# Mutating a nanobody against a Eubacteriales nucleotidyltransferase family protein

Target, a nucleotidyltransferase family protein from Eubacteriales: MSRLGGVILAAGLSSRMKQFKPLMMIDGKSMIRHVIDLMCGAGAETIVVVTGHNRARIEAHLADAGVLFAFNPDYAHTQQLESLRIGLSALHGHADRILISPADVPLVSPQTVRDLLALSGDFVRPMYHAEAGHPVILDASFIPMLMTYDGPGGLRGAVESSGCILTELDVADRGTVLDNDTPEDFERLRRFFACSNAESER

Starting nanobody (both chains are numbered sequentially): QVQLVESGGGLVQAGGSLRLSCAASGFTVSEYAMAWYRQAPGKEREWVAAIDSNPNLTKYADSVKGRFTISRDNAKNTVYLQMNSLKPEDTAVYYCYVGLLHKYWGQGTQVTVSA

Here is the predicted structure of the unmutated complex.
């Protein structure tokens, strides 16, 4: 494994929040910057942020972050798989393995990502108490199948029906499943961050 | 409008070879991932091979790996499927596929492999 890339899915509408979710702040850093920092810390050399809703705000916010942008013009009407395809196309052969994460799962531990990267497989994902979490890792050799899959179930359908090697890792890291869809979720994230820092600073 | 036109199918004896062509119009083949699917009588359509916009990335179904090669010619806006060491179980209608804003299929070309 020679080159690690990243795709961050940030095309969603944030329709259940008053604020634009990827730019909401935890500890002085936007949620999307937490995800970028996680990927950079894991060794990602090329990171693509897939934009849609509020494209201009995200691109302005991240102008100094050294990431690439790819726009999903159909963000209001397409599923996560279409945004992922756009991001994978924009990587343009610059990665052998790809970390994939939504912009609203900001508090995954670096150790979790290192543990995931130590595993092989076409598709690697964390499992927290039987719930599939983020980030996931895609082997680049699966991209042509993923780009041309025309069956049901989106990414999950492609994985289940394709004969791909799916590798799952049981993790203790709740951050892998802690997203931000509602104001209650955001407060849960802030409390989780505070508790995690207190435990590590003993 | 986007169109995909397959050609090159026919009758061949087991162990033989065929090359299928998919001529595309309405888009540039080098900018998108493209695939071949096939459908045998009484079976569901199955994915066979795909080539990414990065031509170094190709993928094959296990049943055809090592025997089939997908490629493209950007100047002719055409994708190919070179099929070698053909077996009777390769008998099917072969379809070219691209996913753009909408999903596009060719009309298909029949491949028949006799024992």

All structures and changes in binding described here are computed, not measured.

## D52I

The starting design serves as the reference. Its Asp52, in the CDR2 loop, rests against the target's Pro144, and D52I substitutes a branched hydrocarbon. The variant's predicted affinity is far lower than that of the reference. No reliable binding pose emerges, which suggests that the site needs aspartate's charge or compact shape.

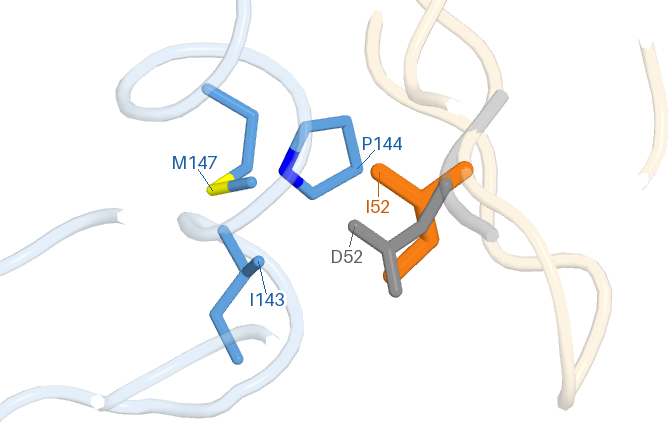
D52I near target Ile143, Pro144 and Met147, with the old side chain gray, the new one orange and target residues blue. The close-ups each come from a single predicted structure, whose polar contacts are dashed; the text follows the consensus of the predictions, so the two can differ.

## L57A

Binder Leu57, also in CDR2, lies against target Pro144, and L57A trims it to a methyl group. Predicted binding is severely impaired. The variant cannot be placed on the target with confidence, probably because alanine is too short to cover the proline's nonpolar ring.

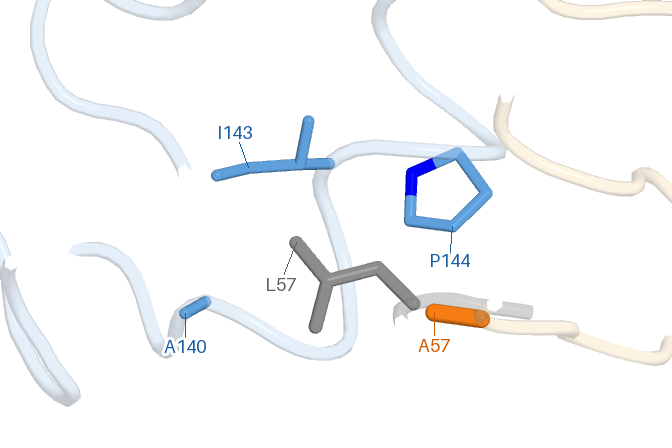
L57A with target Ala140, Ile143 and Pro144.

## D52P

D52P replaces the binder aspartate beside target Pro144 with a rigid ring. With proline swapped in, the nanobody is expected to be a much weaker binder. Its pose is uncertain. Like isoleucine, proline lacks the carboxylate, and it may also distort the loop's backbone.

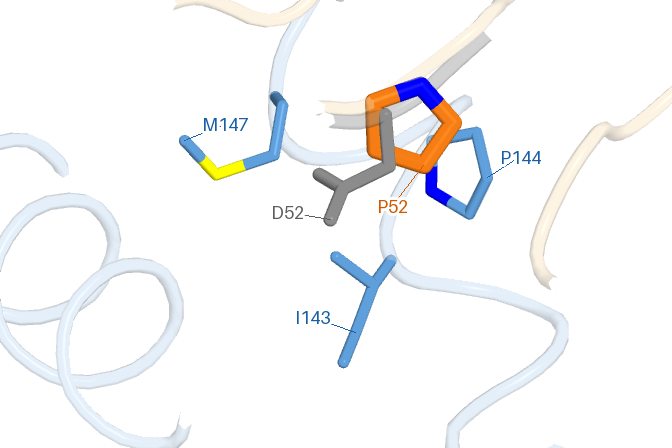
The D52P variant laid onto the reference pose, near target Ile143, Pro144 and Met147.

## A33M

Binder Ala33, in CDR1, touches target Met147. A33M gives it a long, flexible side chain. The mutation makes the nanobody bind far worse in the prediction, and no dependable complex forms. Two methionines can pack well together, but there is probably too little room here.

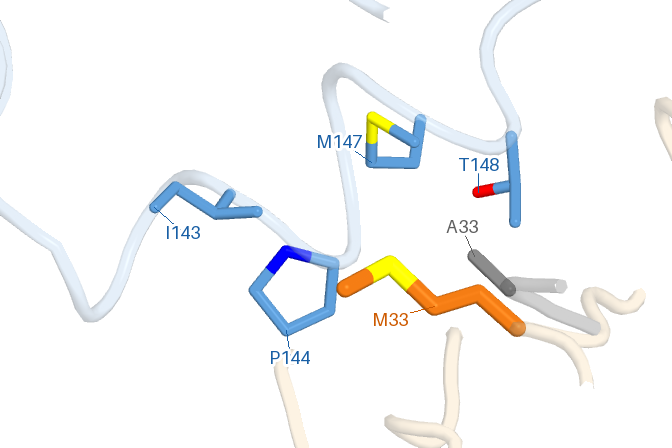
A33M with target Ile143, Pro144, Met147 and Thr148.

## N54D

Binder Asn54, in CDR2, grazes target His92 and Gly93. N54D adds a negative charge with little change in shape. Under this variant, the modelled interaction is essentially unaffected, and the reference keeps Asn54. The aspartate makes no lasting contact, so the asparagine's light touch apparently contributes little in this design.

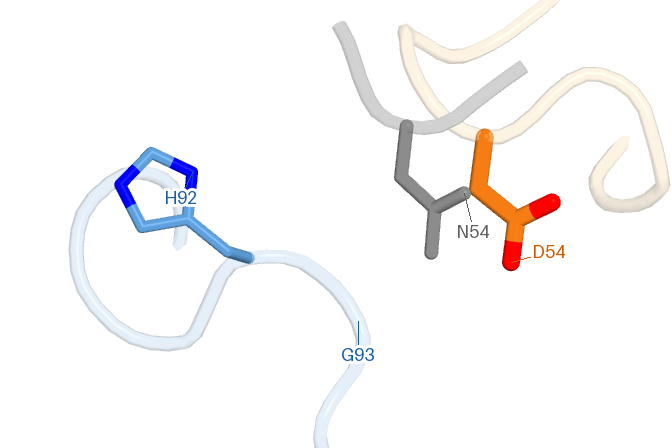
N54D with target His92 and Gly93.

## D52Y

D52Y puts a large aromatic side chain where binder Asp52 meets target Pro144. In short, the predicted result is much worse. No credible pose is found. Tyrosine's hydroxyl can form hydrogen bonds, but it seems a poor substitute for a carboxylate held close to the backbone.

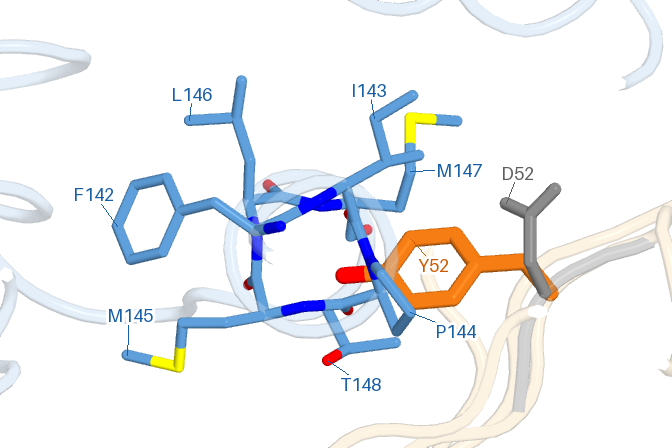
The D52Y variant laid onto the reference pose, alongside target Phe142 through Thr148.

## Y97F

Binder Tyr97, at the base of CDR3, lies against target Thr148 and Asp150. Y97F removes only its hydroxyl. Computed affinity appears about the same as that of the reference, which retains tyrosine. Phenylalanine touches the same residues, implying that the hydroxyl is dispensable.

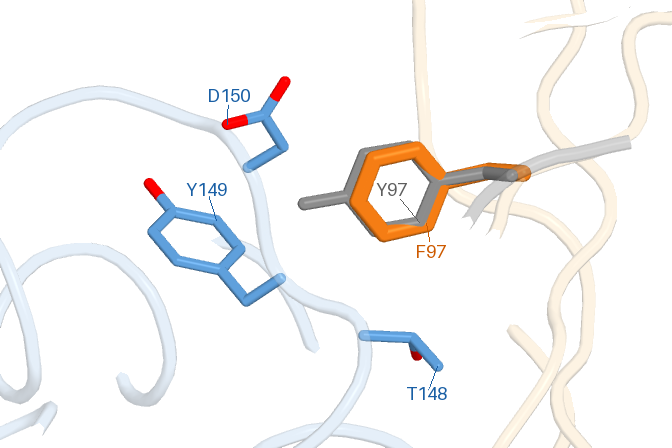
Y97F with target Thr148, Tyr149 and Asp150.

## D52L

D52L exchanges binder Asp52, next to target Pro144, for a nonpolar residue of similar outline. Binding is predicted to be heavily impaired, and the pose is unresolved. Since leucine branches at the same carbon as aspartate, the result points to polarity mattering more than shape alone.

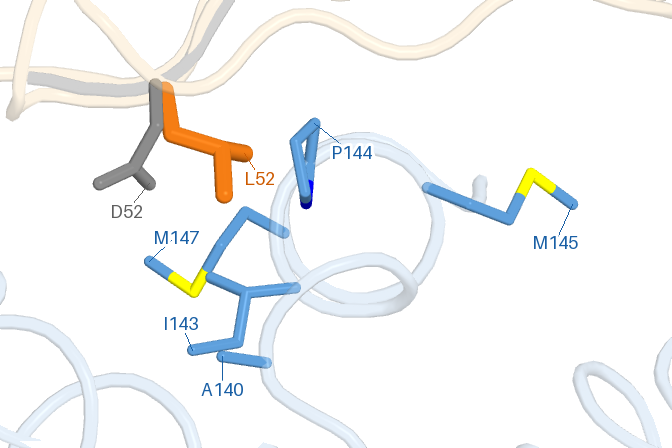
The D52L variant laid onto the reference pose, near target Ala140, Ile143, Pro144, Met145 and Met147.

## G99L

Binder Gly99, in CDR3, has no persistent contact with the target. G99L gives it a hydrophobic side chain. With leucine in place, the nanobody ends up a stronger binder in the prediction, and this variant becomes the reference. Leu99 reaches Arg85 on a target helix. Arginine has a hydrocarbon stem beneath its charged tip, so the gain plausibly comes from new nonpolar packing.

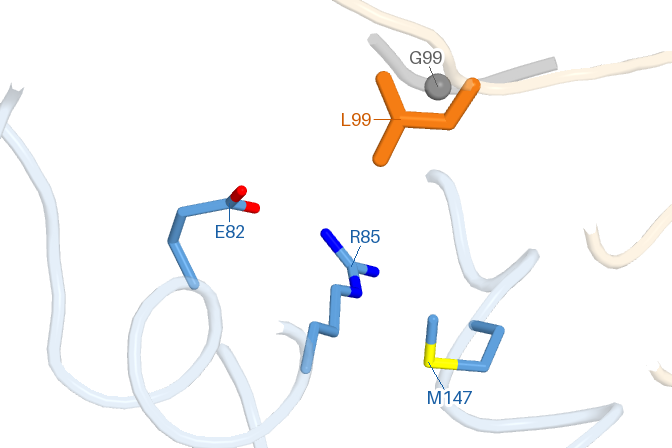
G99L with target Glu82, Arg85 and Met147.

## A50T

Binder Ala50, at the start of CDR2, sits against target Pro144 and Thr148. A50T adds a hydroxyl and a methyl group. This mutation is predicted to make the nanobody bind much worse. The model settles on no trustworthy pose, suggesting that even a modest enlargement crowds the target helix.

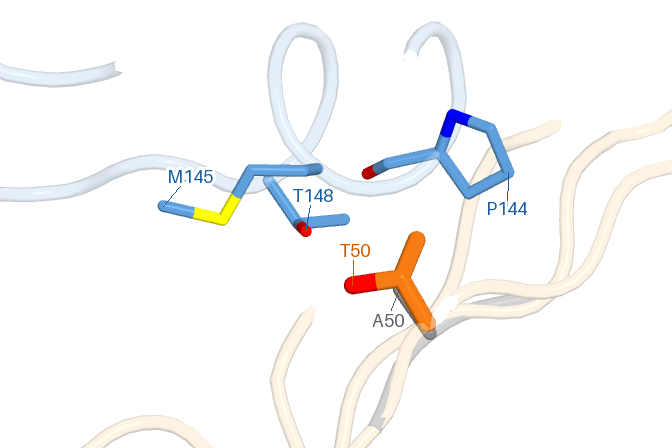
The A50T variant laid onto the reference pose, near target Pro144, Met145 and Thr148.

## P55T

Binder Pro55, in CDR2, makes no regular contact with the target. P55T replaces its ring with a small polar side chain. The modelled interaction is more favourable, and the reference now carries G99L+P55T. Thr55 only brushes target Gly93, which hardly explains the gain. Freeing the backbone may let the loop settle better.

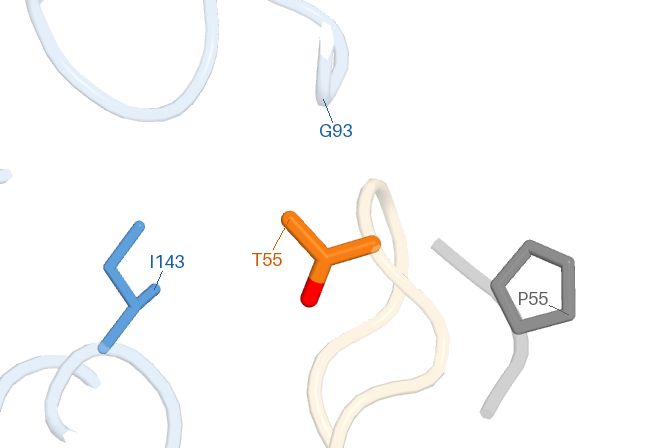
P55T with target Gly93 and Ile143, the previous binder laid onto the new pose.

## A50K

A50K places a long, positively charged side chain where binder Ala50 meets target Pro144 and Thr148. The predicted verdict is far worse, with no convincing pose. Lysine and threonine differ chemically, but both are larger than alanine, so lack of space is the simplest shared explanation.

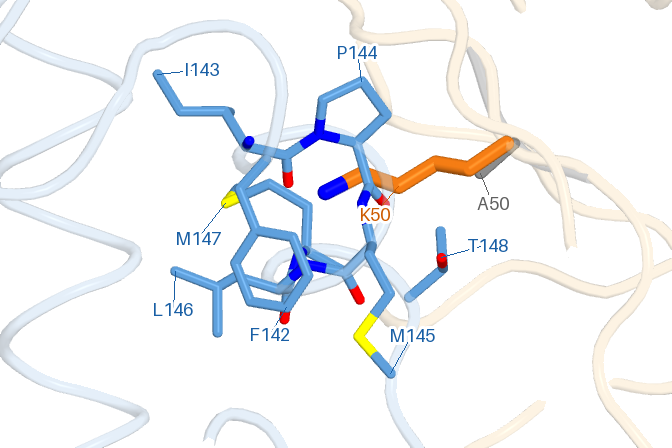
The A50K variant laid onto the reference pose, alongside target Phe142 through Thr148.

## K59R

In the current reference, binder Lys59 of CDR2 forms a salt bridge with target Asp122 and leans on Phe142 and Pro144. K59R keeps the charge but broadens the tip. The variant's predicted affinity is higher, making G99L+P55T+K59R the reference. Arg59 preserves those contacts and adds hydrogen bonds to the backbone of target Ser141 and Gly163. Its guanidinium group can donate in several directions at once, which probably accounts for the improvement.

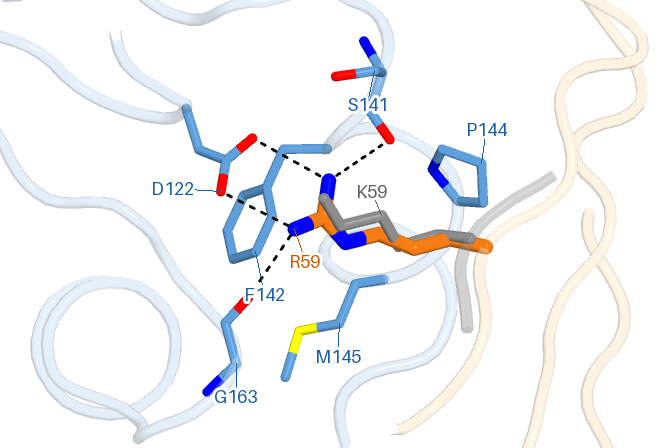
K59R with target Asp122, Ser141, Phe142, Pro144, Met145 and Gly163.

## A35S

Binder Ala35, at the end of CDR1, contacts target Thr148. A35S adds a single hydroxyl. Computed binding is greatly impaired, and the nanobody has no well-defined pose. The hydroxyl may be buried without a hydrogen-bonding partner, a costly state for a polar group.

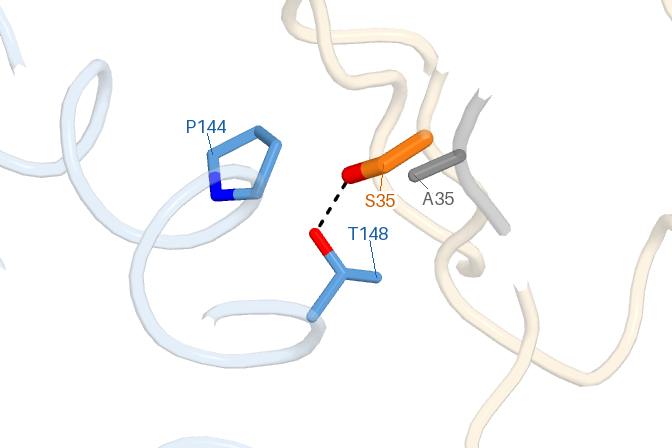
A35S with target Pro144 and Thr148.

## Y97V

Y97V replaces the binder ring lying on target Thr148 and Asp150 with a short, branched side chain. The swap is expected to yield a much weaker binder. Val97 keeps no stable contact with the target. Since phenylalanine is tolerated, the position appears to need the reach and flat surface of an aromatic ring.

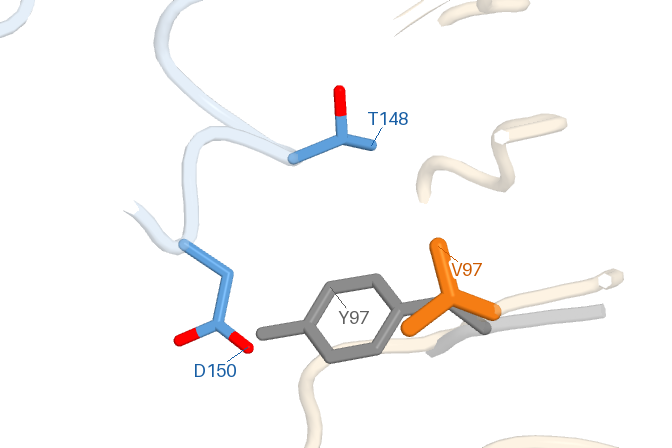
Y97V with target Thr148 and Asp150.

## D52F

In the current reference, binder Asp52 touches target Ile143 as well as Pro144. D52F substitutes a nonpolar aromatic ring. The mutation makes predicted binding far worse. Phe52 retains those contacts and reaches target Met147, while binder Asn54 loses its contact with target His92. The wider packing evidently does not compensate for losing the carboxylate. Aspartate may help organise CDR2, which would fit every replacement here, although its target contacts alone do not establish this.

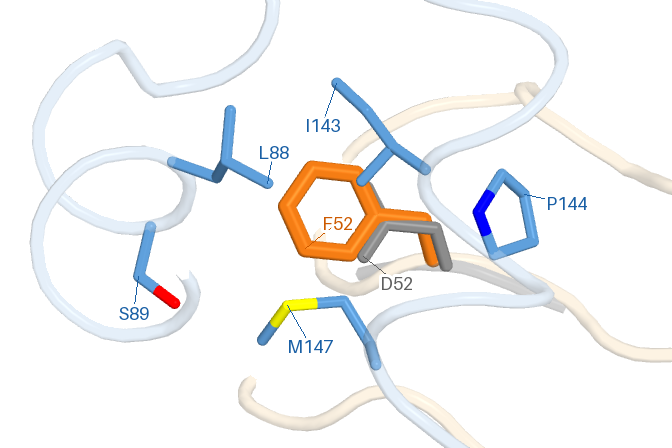
D52F with target Leu88, Ser89, Ile143, Pro144 and Met147.

## R59Y

Binder Arg59 pairs with target Asp122, hydrogen-bonds to the Ser141 and Gly163 backbone, and rests on Phe142 and Pro144. R59Y substitutes a neutral aromatic side chain. The modelled interaction is strongly disfavoured, and no secure pose remains. Tyrosine cannot form the salt bridge available to both lysine and arginine, so a flexible, positively charged residue seems important here.

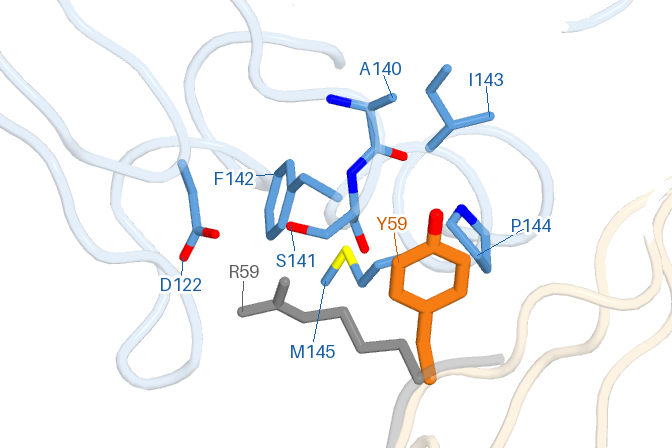
The R59Y variant laid onto the reference pose, near target Asp122 and Ala140 through Met145.

## G99L+P55T+K59R

The best design overall carries G99L+P55T+K59R. It is predicted to bind far better than the starting nanobody, and its interface is modelled with confidence.

Final sequence: QVQLVESGGGLVQAGGSLRLSCAASGFTVSEYAMAWYRQAPGKEREWVAAIDSNTNLTRYADSVKGRFTISRDNAKNTVYLQMNSLKPEDTAVYYCYVLLLHKYWGQGTQVTVSA

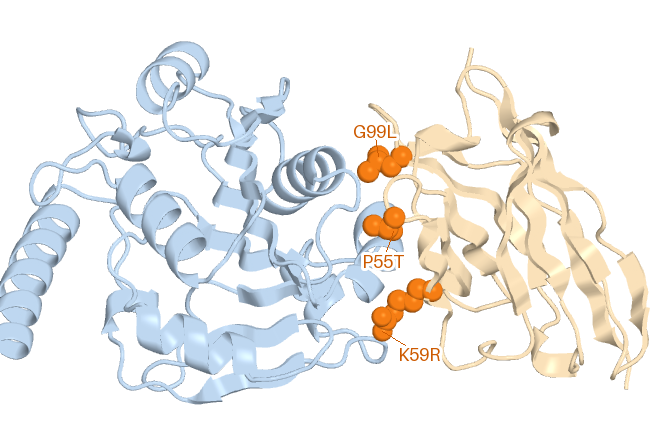
The final complex, with the target pale blue, the binder pale orange and side chains that differ from the start as orange spheres.

## What the target asks of a binder

The predictions favour a close fit against the target helix spanning Ala140 to Thr148. Binder positions 33, 35 and 50 face Met147, Thr148 and Pro144, and alanine does best among the residues tried at each. Leu57 supplies hydrophobic cover for Ala140 and Pro144. Position 52 prefers aspartate to every hydrophobic, aromatic or proline replacement tested, despite its nonpolar target neighbours.

Around target Thr148 and Asp150, the predictions favour an aromatic ring at binder position 97, either tyrosine or phenylalanine. Other binder residues support this region in the model, though none is tested by mutation. Tyr37 hydrogen-bonds to the backbone of Thr148 and Asp150, while Trp47 hydrogen-bonds to Thr148 and lies on Met145. Lys103 forms a salt bridge with Asp150, and Trp105 rests against that same residue.

The predicted gains lie around this core. They come from leucine at binder position 99 against target Arg85, arginine at 59 engaging target Asp122 and nearby backbone, and, for less clear reasons, threonine at 55. The changes to avoid are enlarging the contacting alanines or making them polar, shortening Leu57, removing the ring at 97, and exchanging the charged residues at 52 or 59 for hydrophobic or aromatic ones.